Researcher: The target is a DsrE family protein from Candidatus Sysuiplasma superficiale: MMCLADVEGKKLLIVMTTGPEDPEKTYAPFYTAALSAAMEVDTSMYFLMHAPKLLKNGSAEQVKLKKGGTLKQFINMALEGGVKFYACEESLRSLCEIDPADVIEGVKIVGSSTLADLALEADSVLSF

The starting binder is a nanobody: EVQLVESGGGLVQAGGSLRLSCVASGISFYYQAMAWYRQPPGNERDWVATILGKVITYADSVKGRFTVSRDNAKNTLYLQMNSLEPEDTATYYCWDFGNDIWGQGTLVTVSS

The predicted pose of the binder on its target:
């Protein structure tokens, strides 16, 4: 966990590649992002490969967690906390086969050059 | 050692209100996600609400009726439950994400 005293104004990028196949691994990055945003870190999550499957309307509600509830609670916590979501357009269409219109609200659909830009601007990058 | 103790449950008529408390020992809540869950009789545990920092999120079934708040000086998380309905009957638990610790629960029964 980052040091609280010196993180305001920093930029964090979380890169998501894993889809819904391991539900207990999928919520931790959203929690991490939400925590980072609560500490006033400029926080972004970029979803590629299978990860955009988590962002299809209705999908997160189907990812049940052992403790109860679903992944949706963590996605909402991150979005309401001000975390910026970016989904790779190519992954979304090719690997996930999801129509961009069927992606949840609050996600910016972008190309791979945006990933490079975000990573180069970030103070820290975490990958899941 | 972190411990969580819920209280405030009881029997209430439909339309009534209750305020639940979850007292934590050993830590400050502010940068640690806390949540309320509930387990209706004969059913699986389900999520009610989460607080992290200033952000509070709610399950759709309780939005507008339930309010989460906290008192950081007392390390206490609250759940104000208004407009209670029989389907709100459950054992209510608080959960601490950081330490993966549950309280023992407090039973809420809503009669029609």
């Amino acid at each position: 966990m980052m040091c609280l005293a010196d993180v305001e104004g920093k930029k964090l990028l979380i890169v998501m590649t894993t889809g819904p196949e391991d539900p207990e691994k999928t919520y931790a990055p959203f929690y991490t992002a939400a925590l980072s945003a609560a500490m006033e870190v400029d926080t972004s999550m970029y979803f590629l490969m299978h990860a955009p499957k988590l962002l299809k309307n209705g999908s997160a509600e189907q990812v049940k967690l052992k403790k109860g509830g679903t992944l949706k609670q963590f996605i909402n916590m991150a979005l309401e906390g001000g975390v910026k979501f970016y989904a790779c357009e190519e992954s979304l269409r090719s690997l996930c086969e999801i129509d961009p219109a069927d992606v949840i609200e609050g996600v910016k659909i972008v190309g791979s050059s945006t990933l490079a830009d975000l990573a180069l601007e970030a103070d820290s990058v975490l990958s899941f | 050692e972190v411990q969580l103790v819920e209280s405030g449950g009881g029997l209430v008529q439909a339309g009534g209100s209750l305020r639940l408390s979850c007292v934590a020992s050993g830590i400050s809540f502010y940068y640690q996600a806390m949540a309320w869950y509930r387990q209706p009789p004969g059913n699986e545990r389900d999520w009610v609400a989460t607080i992290l920092g200033k952000v509070i999120t709610y399950a759709d079934s309780v939005k507008g009726r339930f309010t989460v708040s906290r008192d950081n000086a007392k390390n206490t998380l609250y759940l104000q439950m208004n407009s209670l309905e029989p389907e709100d009957t459950a054992t209510y638990y608080c959960w601490d994400f950081g330490n993966d610790i549950w309280g023992q629960g407090t039973l809420v029964t809503v009669s029609s």

Where do they meet?

Modeller: On target helices carrying Tyr31, Ala34, Leu35, Ala38 and Met39, and residues from Gln73 to Gly81, plus a loop around Lys67. The binder's CDR loops cover the helices, while its framework meets target Lys67, Gly68 and Gln73. Numbering is sequential along each chain, with no antibody scheme. Every structure and binding effect here is computed, not measured.

Researcher: The first candidate has Tyr31→Phe, Ala33→Phe, Leu52→Ile and Thr57→Ala. In CDR1, binder Tyr31 touches target Leu4, Leu35 and Met39, and Ala33 touches target Tyr31. In CDR2, Leu52 meets target Ala34, Leu35 and Met77, and Thr57 meets Met77 and Glu80. Is the set affinity-enhancing, affinity-reducing or neutral?

Modeller: Strongly affinity-reducing, as predicted, with no reliable pose. Phenylalanine may be too bulky for alanine's place, but the four effects cannot be separated.

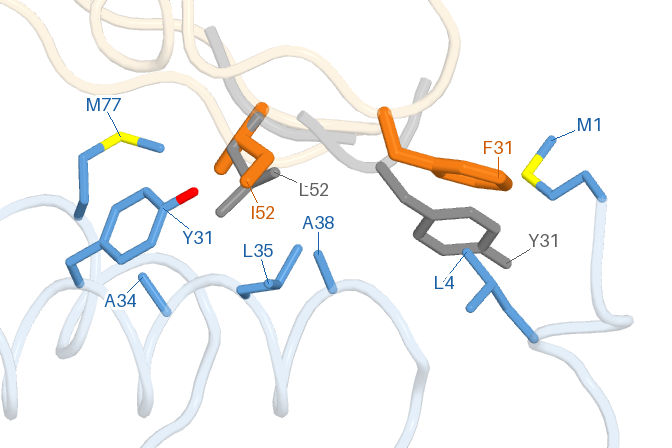
Leu52→Ile and Tyr31→Phe, old side chains gray and new ones orange, with target residues including Leu4, Leu35 and Met77 in blue. Only one of the repeated predictions is pictured each time, with dashes for its possible hydrogen bonds; the discussion ignores those that don't recur across predictions.

Researcher: Take Tyr31→Lys, Ala33→Asp, Val55→Thr and Phe97→Leu. Besides those CDR1 contacts, this affects Val55 in CDR2, against target Glu80 and Gly81, and Phe97 in CDR3, against target Tyr31 and Phe74. Is this a worse binder than the start?

Modeller: Yes, it is predicted to bind far worse, and its placement is uncertain. Putting charges against a largely nonpolar surface may contribute, since they must shed water.

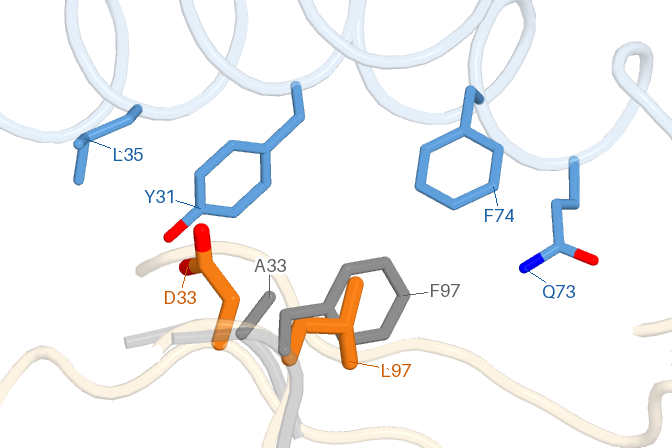
Phe97→Leu and Ala33→Asp, laid onto the earlier pose near target Tyr31, Leu35 and Phe74.

Researcher: Does binding get worse or better with Lys54→Arg, Val55→Ile, Thr57→Val and Phe97→Tyr? Binder Lys54, in CDR2, has no stable contact, while the others cover target Tyr31, Phe74, Met77, Glu80 and Gly81.

Modeller: Better, by prediction, so this becomes the best design so far. Arg54 hydrogen-bonds to the backbone of target Ala38 and forms a salt bridge with Glu40. Ile55 adds target Ala34 and Met77, Val57 adds Asn76, and Tyr97 lies against target Tyr27 and Tyr31. Binder Asp100 also pairs with target Lys67. Fuller nonpolar packing and charge pairing may both help, though no single replacement can be credited.

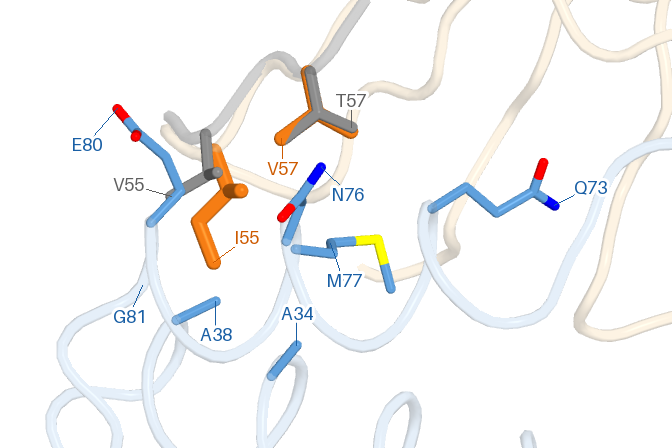
Val55→Ile and Thr57→Val beside target Ala34, Asn76, Met77 and Glu80.

Researcher: Building on that, does Ile56→Asn weaken binding? This CDR2 isoleucine only grazes target Glu80.

Modeller: No, predicted binding looks unaffected, and the replacement is not kept. Asparagine grazes Glu80 too, so the position probably lies too far toward the edge for its polarity to matter.

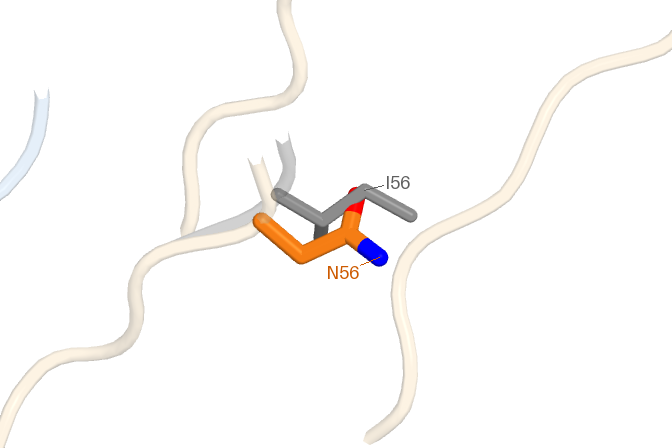
Ile56→Asn, with no target residue near enough to draw.

Researcher: Next come Tyr30→Gly, Leu52→Ser, Tyr97→Arg and Asp100→Gly. Binder Tyr30 has no lasting contact, Leu52 rests on target Ala34 and Leu35, Tyr97 on Tyr27 and Tyr31, and Asp100 pairs with Lys67. True or false: relative to the best design so far, these would favor binding.

Modeller: False; they are expected to disfavor it greatly. No dependable pose emerges. Losing both the leucine and the aromatic ring at 97 plausibly strips away nonpolar packing.

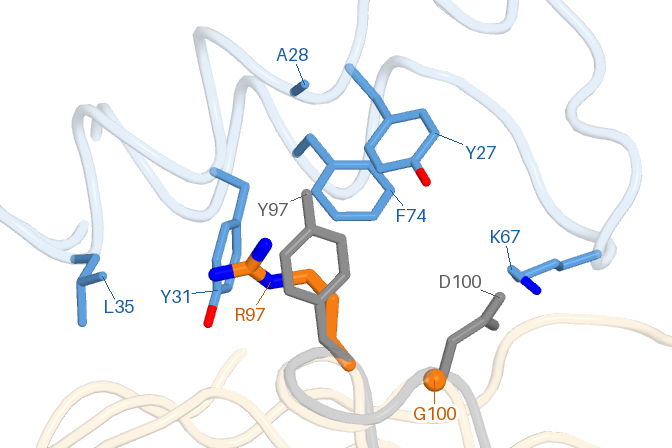
Tyr97→Arg and Asp100→Gly, laid onto the earlier pose near target Tyr27, Tyr31 and Lys67.

Researcher: Categorise Leu52→Glu with Tyr97→Thr, again replacing the leucine on target Ala34 and Leu35 and the ring on the two target tyrosines.

Modeller: Sharply affinity-reducing in the prediction, with no trustworthy complex to inspect. Glutamate probably suits that hydrophobic patch poorly, and threonine offers much less surface than a ring.

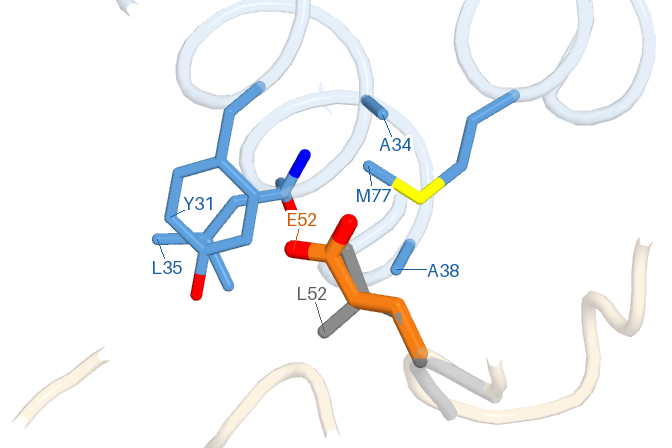
Leu52→Glu, laid onto the earlier pose near target Ala34, Leu35 and Met77.

Researcher: Leu52→Tyr and Arg54→Tyr replace that same leucine and the arginine bonded to target Ala38 and Glu40. Is the binder worse afterward?

Modeller: Yes, modelled binding is much worse, and the new contacts are uncertain. A ring may crowd position 52, and tyrosine cannot keep arginine's salt bridge.

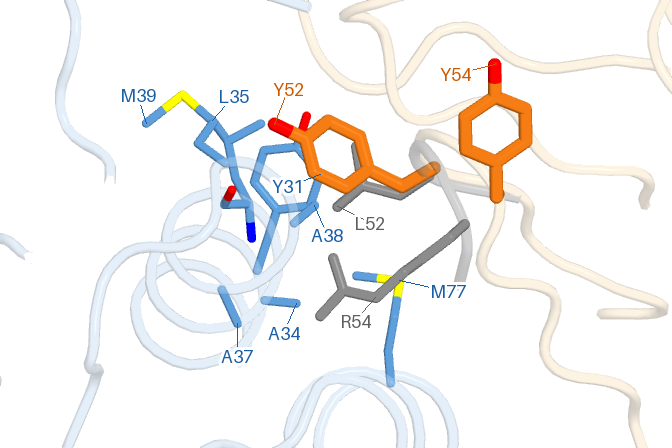
Leu52→Tyr and Arg54→Tyr, laid onto the earlier pose near target Ala34, Leu35 and Ala38.

Researcher: Consider Ala33→Gly, Leu52→Phe, Arg54→Leu and Asp100→Thr. On the target, the alanine touches Tyr31, the leucine Ala34 and Leu35, the arginine Ala38 and Glu40, and the aspartate Lys67. Does binding get worse or better?

Modeller: Far worse, the prediction suggests, without a settled pose. Hydrophobicity alone may not suffice at 52, although the lost methyl group at 33 or the lost salt bridges could also be responsible.

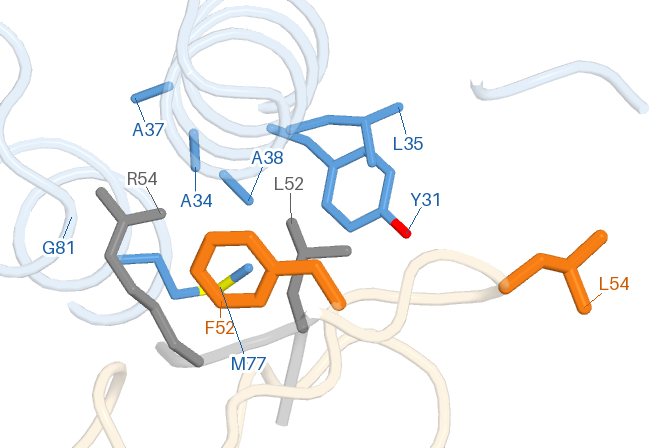
Leu52→Phe and Arg54→Leu beside target Ala34, Leu35, Ala38 and Met77.

Researcher: Do Tyr31→Ile and Tyr58→Glu weaken binding? In the best design so far, binder Tyr31 touches target Met1, while Tyr58 in CDR2 has no consistent partner.

Modeller: No, they are predicted to strengthen it, and both carry forward. Ile31 settles against target Leu35, Ala38 and Met39, while Glu58 still lacks a partner. Binder Leu52 gains target Ala38, and the hydrogen bond to target Gln73 passes from binder Tyr37 to Trp47. A compact aliphatic side chain may fit this helix better, but Glu58 could contribute too.

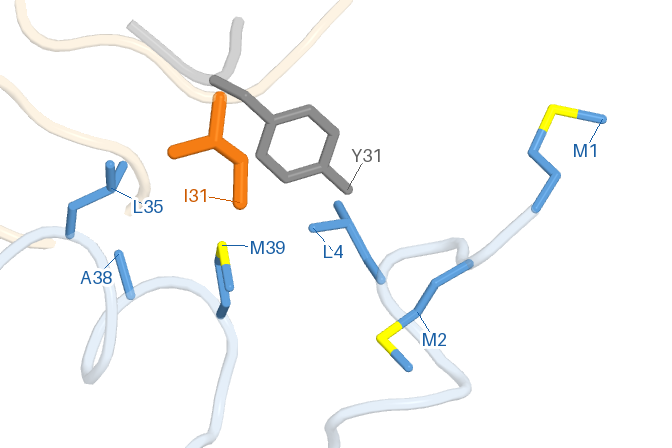
Tyr31→Ile beside target Met1, Leu35, Ala38 and Met39.

Researcher: Now Ile31→Pro, Leu52→Gly, Ile55→Gln and Val57→Ile. The first two old residues share target Leu35 and Ala38, and the other two share Met77 and Glu80. True or false: this candidate would favor binding.

Modeller: False; computed binding is far poorer, with no convincing placement. Proline restricts the backbone, glycine removes a side chain and glutamine adds polarity, so packing on both helices could suffer.

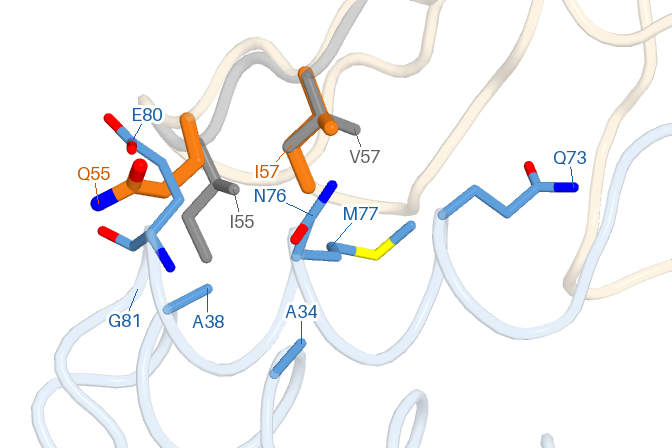
Ile55→Gln and Val57→Ile, laid onto the earlier pose near target Asn76, Met77 and Glu80.

Researcher: Categorise Ile55→Leu alone. The isoleucine contacts target Ala34, Met77, Glu80 and Gly81.

Modeller: Affinity-reducing, by a large predicted margin. Leucine keeps Met77 and Glu80 but loses Ala34 and Gly81, and binder Ile31 loses target Leu35 and Met39. The two side chains are isomers, so the branching pattern seems to decide the fit.

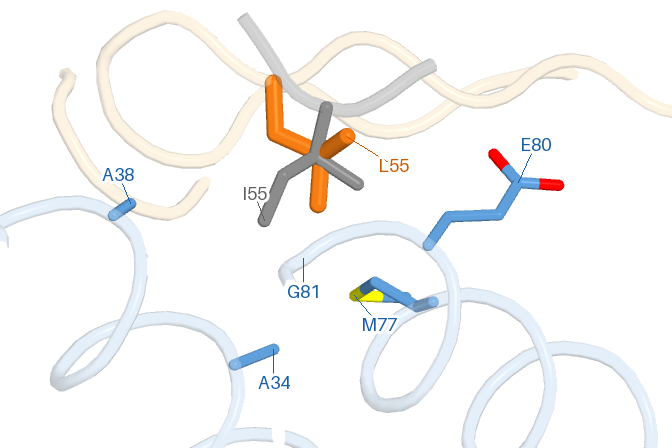
Ile55→Leu beside target Ala34, Met77, Glu80 and Gly81.

Researcher: Binder Val57 lies against target Asn76, Met77 and Glu80. After Val57→Arg, is the binder worse than the best design so far?

Modeller: Yes, it is expected to bind far worse. Arginine keeps Met77 and forms a salt bridge with Glu80, but loses Asn76. Binder Ile31 again loses packing, and Trp47 its bond to target Gln73. The new charge pair apparently cannot repay that disturbance.

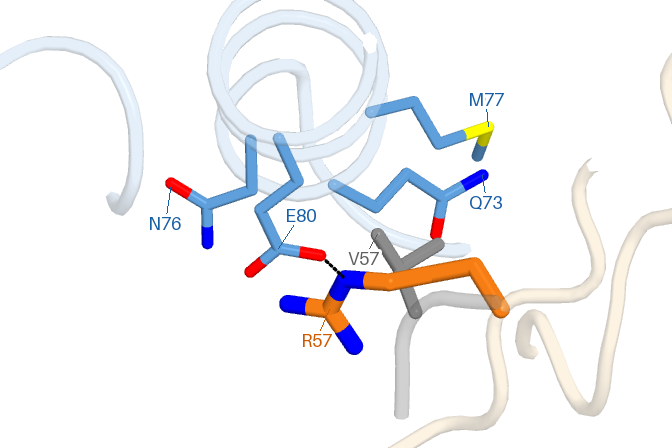
Val57→Arg beside target Gln73, Asn76, Met77 and Glu80.

Researcher: Ile55→Val restores the starting residue where isoleucine reaches target Ala34, Met77, Glu80 and Gly81. Is binding worse or better?

Modeller: Worse, according to the prediction. Valine holds only Met77 and Glu80, and binder Thr50 and Val57 lose contact with target Met77 and Glu80, respectively. Valine branches like isoleucine but is a carbon shorter, so both reach and shape appear to count.

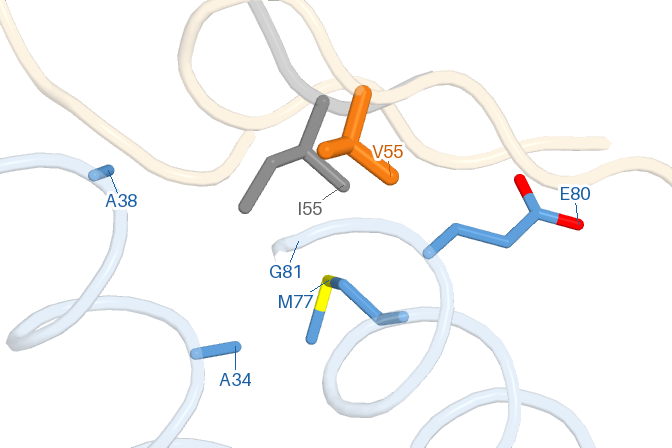
Ile55→Val beside target Ala34, Met77, Glu80 and Gly81.

Researcher: Does Asp100→Gly alone weaken binding? This CDR3 aspartate, paired earlier with target Lys67, has no steady contact in the best design so far.

Modeller: No, it strengthens predicted binding and is kept. Glycine makes no stable contact either, and binder Ile31 loses its packing against target Met39, so the contacts do not explain the gain. Glycine might relieve strain in the loop.

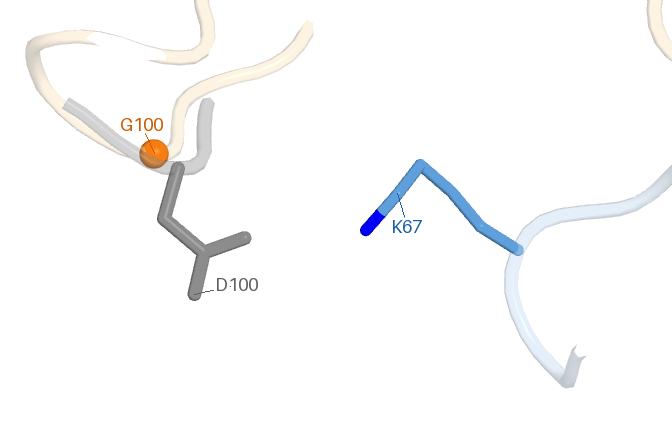
Asp100→Gly near target Lys67.

Researcher: Binder Ile31 now only brushes target Leu35 and Met39. True or false: Ile31→Val would favor binding.

Modeller: False; modelled binding is about the same, so isoleucine stays. Valine still brushes Leu35, and trimming such a light contact probably costs little.

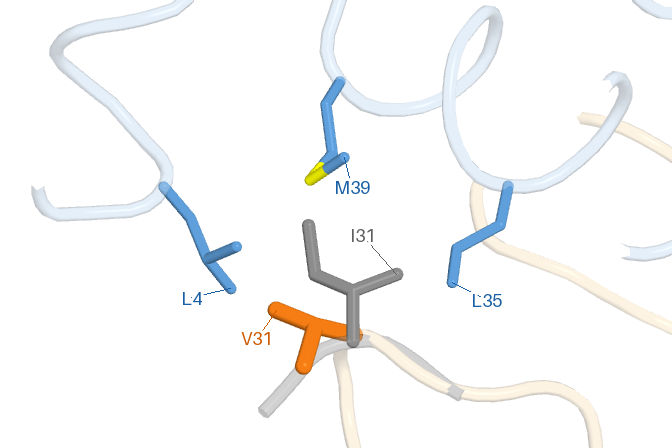
Ile31→Val near target Leu4, Leu35 and Met39.

Researcher: Categorise Gln32→Gly with Leu52→Ile. Gln32, in CDR1, hydrogen-bonds to target Tyr31 and touches Leu35, while Leu52 sits among target Ala34, Leu35, Ala38 and Met77.

Modeller: Affinity-reducing, as computed. Glycine only skims target Tyr31 and Leu35, and Ile52 misses Ala34. The lost hydrogen bond, the altered packing or both could explain it.

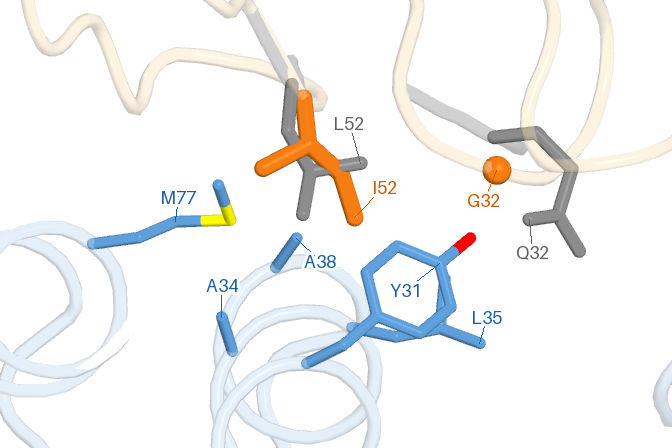
Leu52→Ile and Gln32→Gly beside target Tyr31, Ala34, Leu35 and Met77.

Researcher: Which design is best overall?

Modeller: The one with Tyr31→Ile, Lys54→Arg, Val55→Ile, Thr57→Val, Tyr58→Glu, Phe97→Tyr and Asp100→Gly. It is predicted to bind far better than the start, with a confidently modelled interface: EVQLVESGGGLVQAGGSLRLSCVASGISFYIQAMAWYRQPPGNERDWVATILGRIIVEADSVKGRFTVSRDNAKNTLYLQMNSLEPEDTATYYCWDYGNGIWGQGTLVTVSS

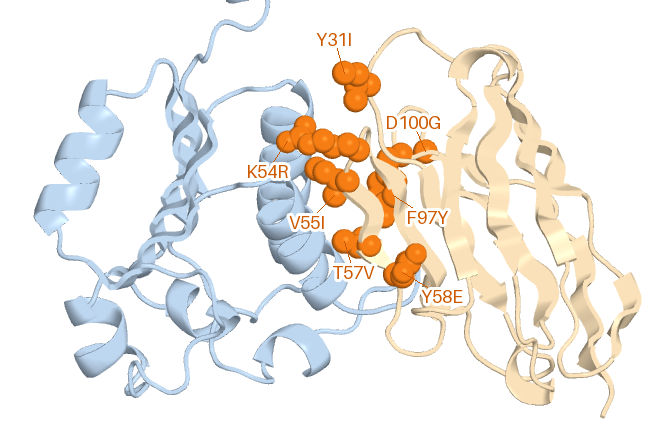
The final complex, target pale blue and binder pale orange, with side chains that differ from the start as orange spheres.

Researcher: What does this target want from a binder?

Modeller: The predictions favor closely fitted aliphatic side chains in CDR2 around target Met77, with Leu52 also covering target Ala34, Leu35 and Ala38, Ile55 reaching Glu80 and Gly81, and Val57 meeting Asn76. Target Tyr31 takes hydrogen bonds from binder Gln32 and the Ala33 backbone, and shares the ring of binder Tyr97 with target Phe74. Binder Tyr37, Arg45, Trp95 and Trp102 surround target Lys67, and Trp47 holds Gln73, though no candidate tests these. Isoleucine or valine suits binder position 31, and glycine is favored at 100.

The predictions disfavor leucine or valine at 55, and arginine at 57 despite its salt bridge. They also favor keeping Leu52: every candidate that changes it fares worse, although always alongside other replacements.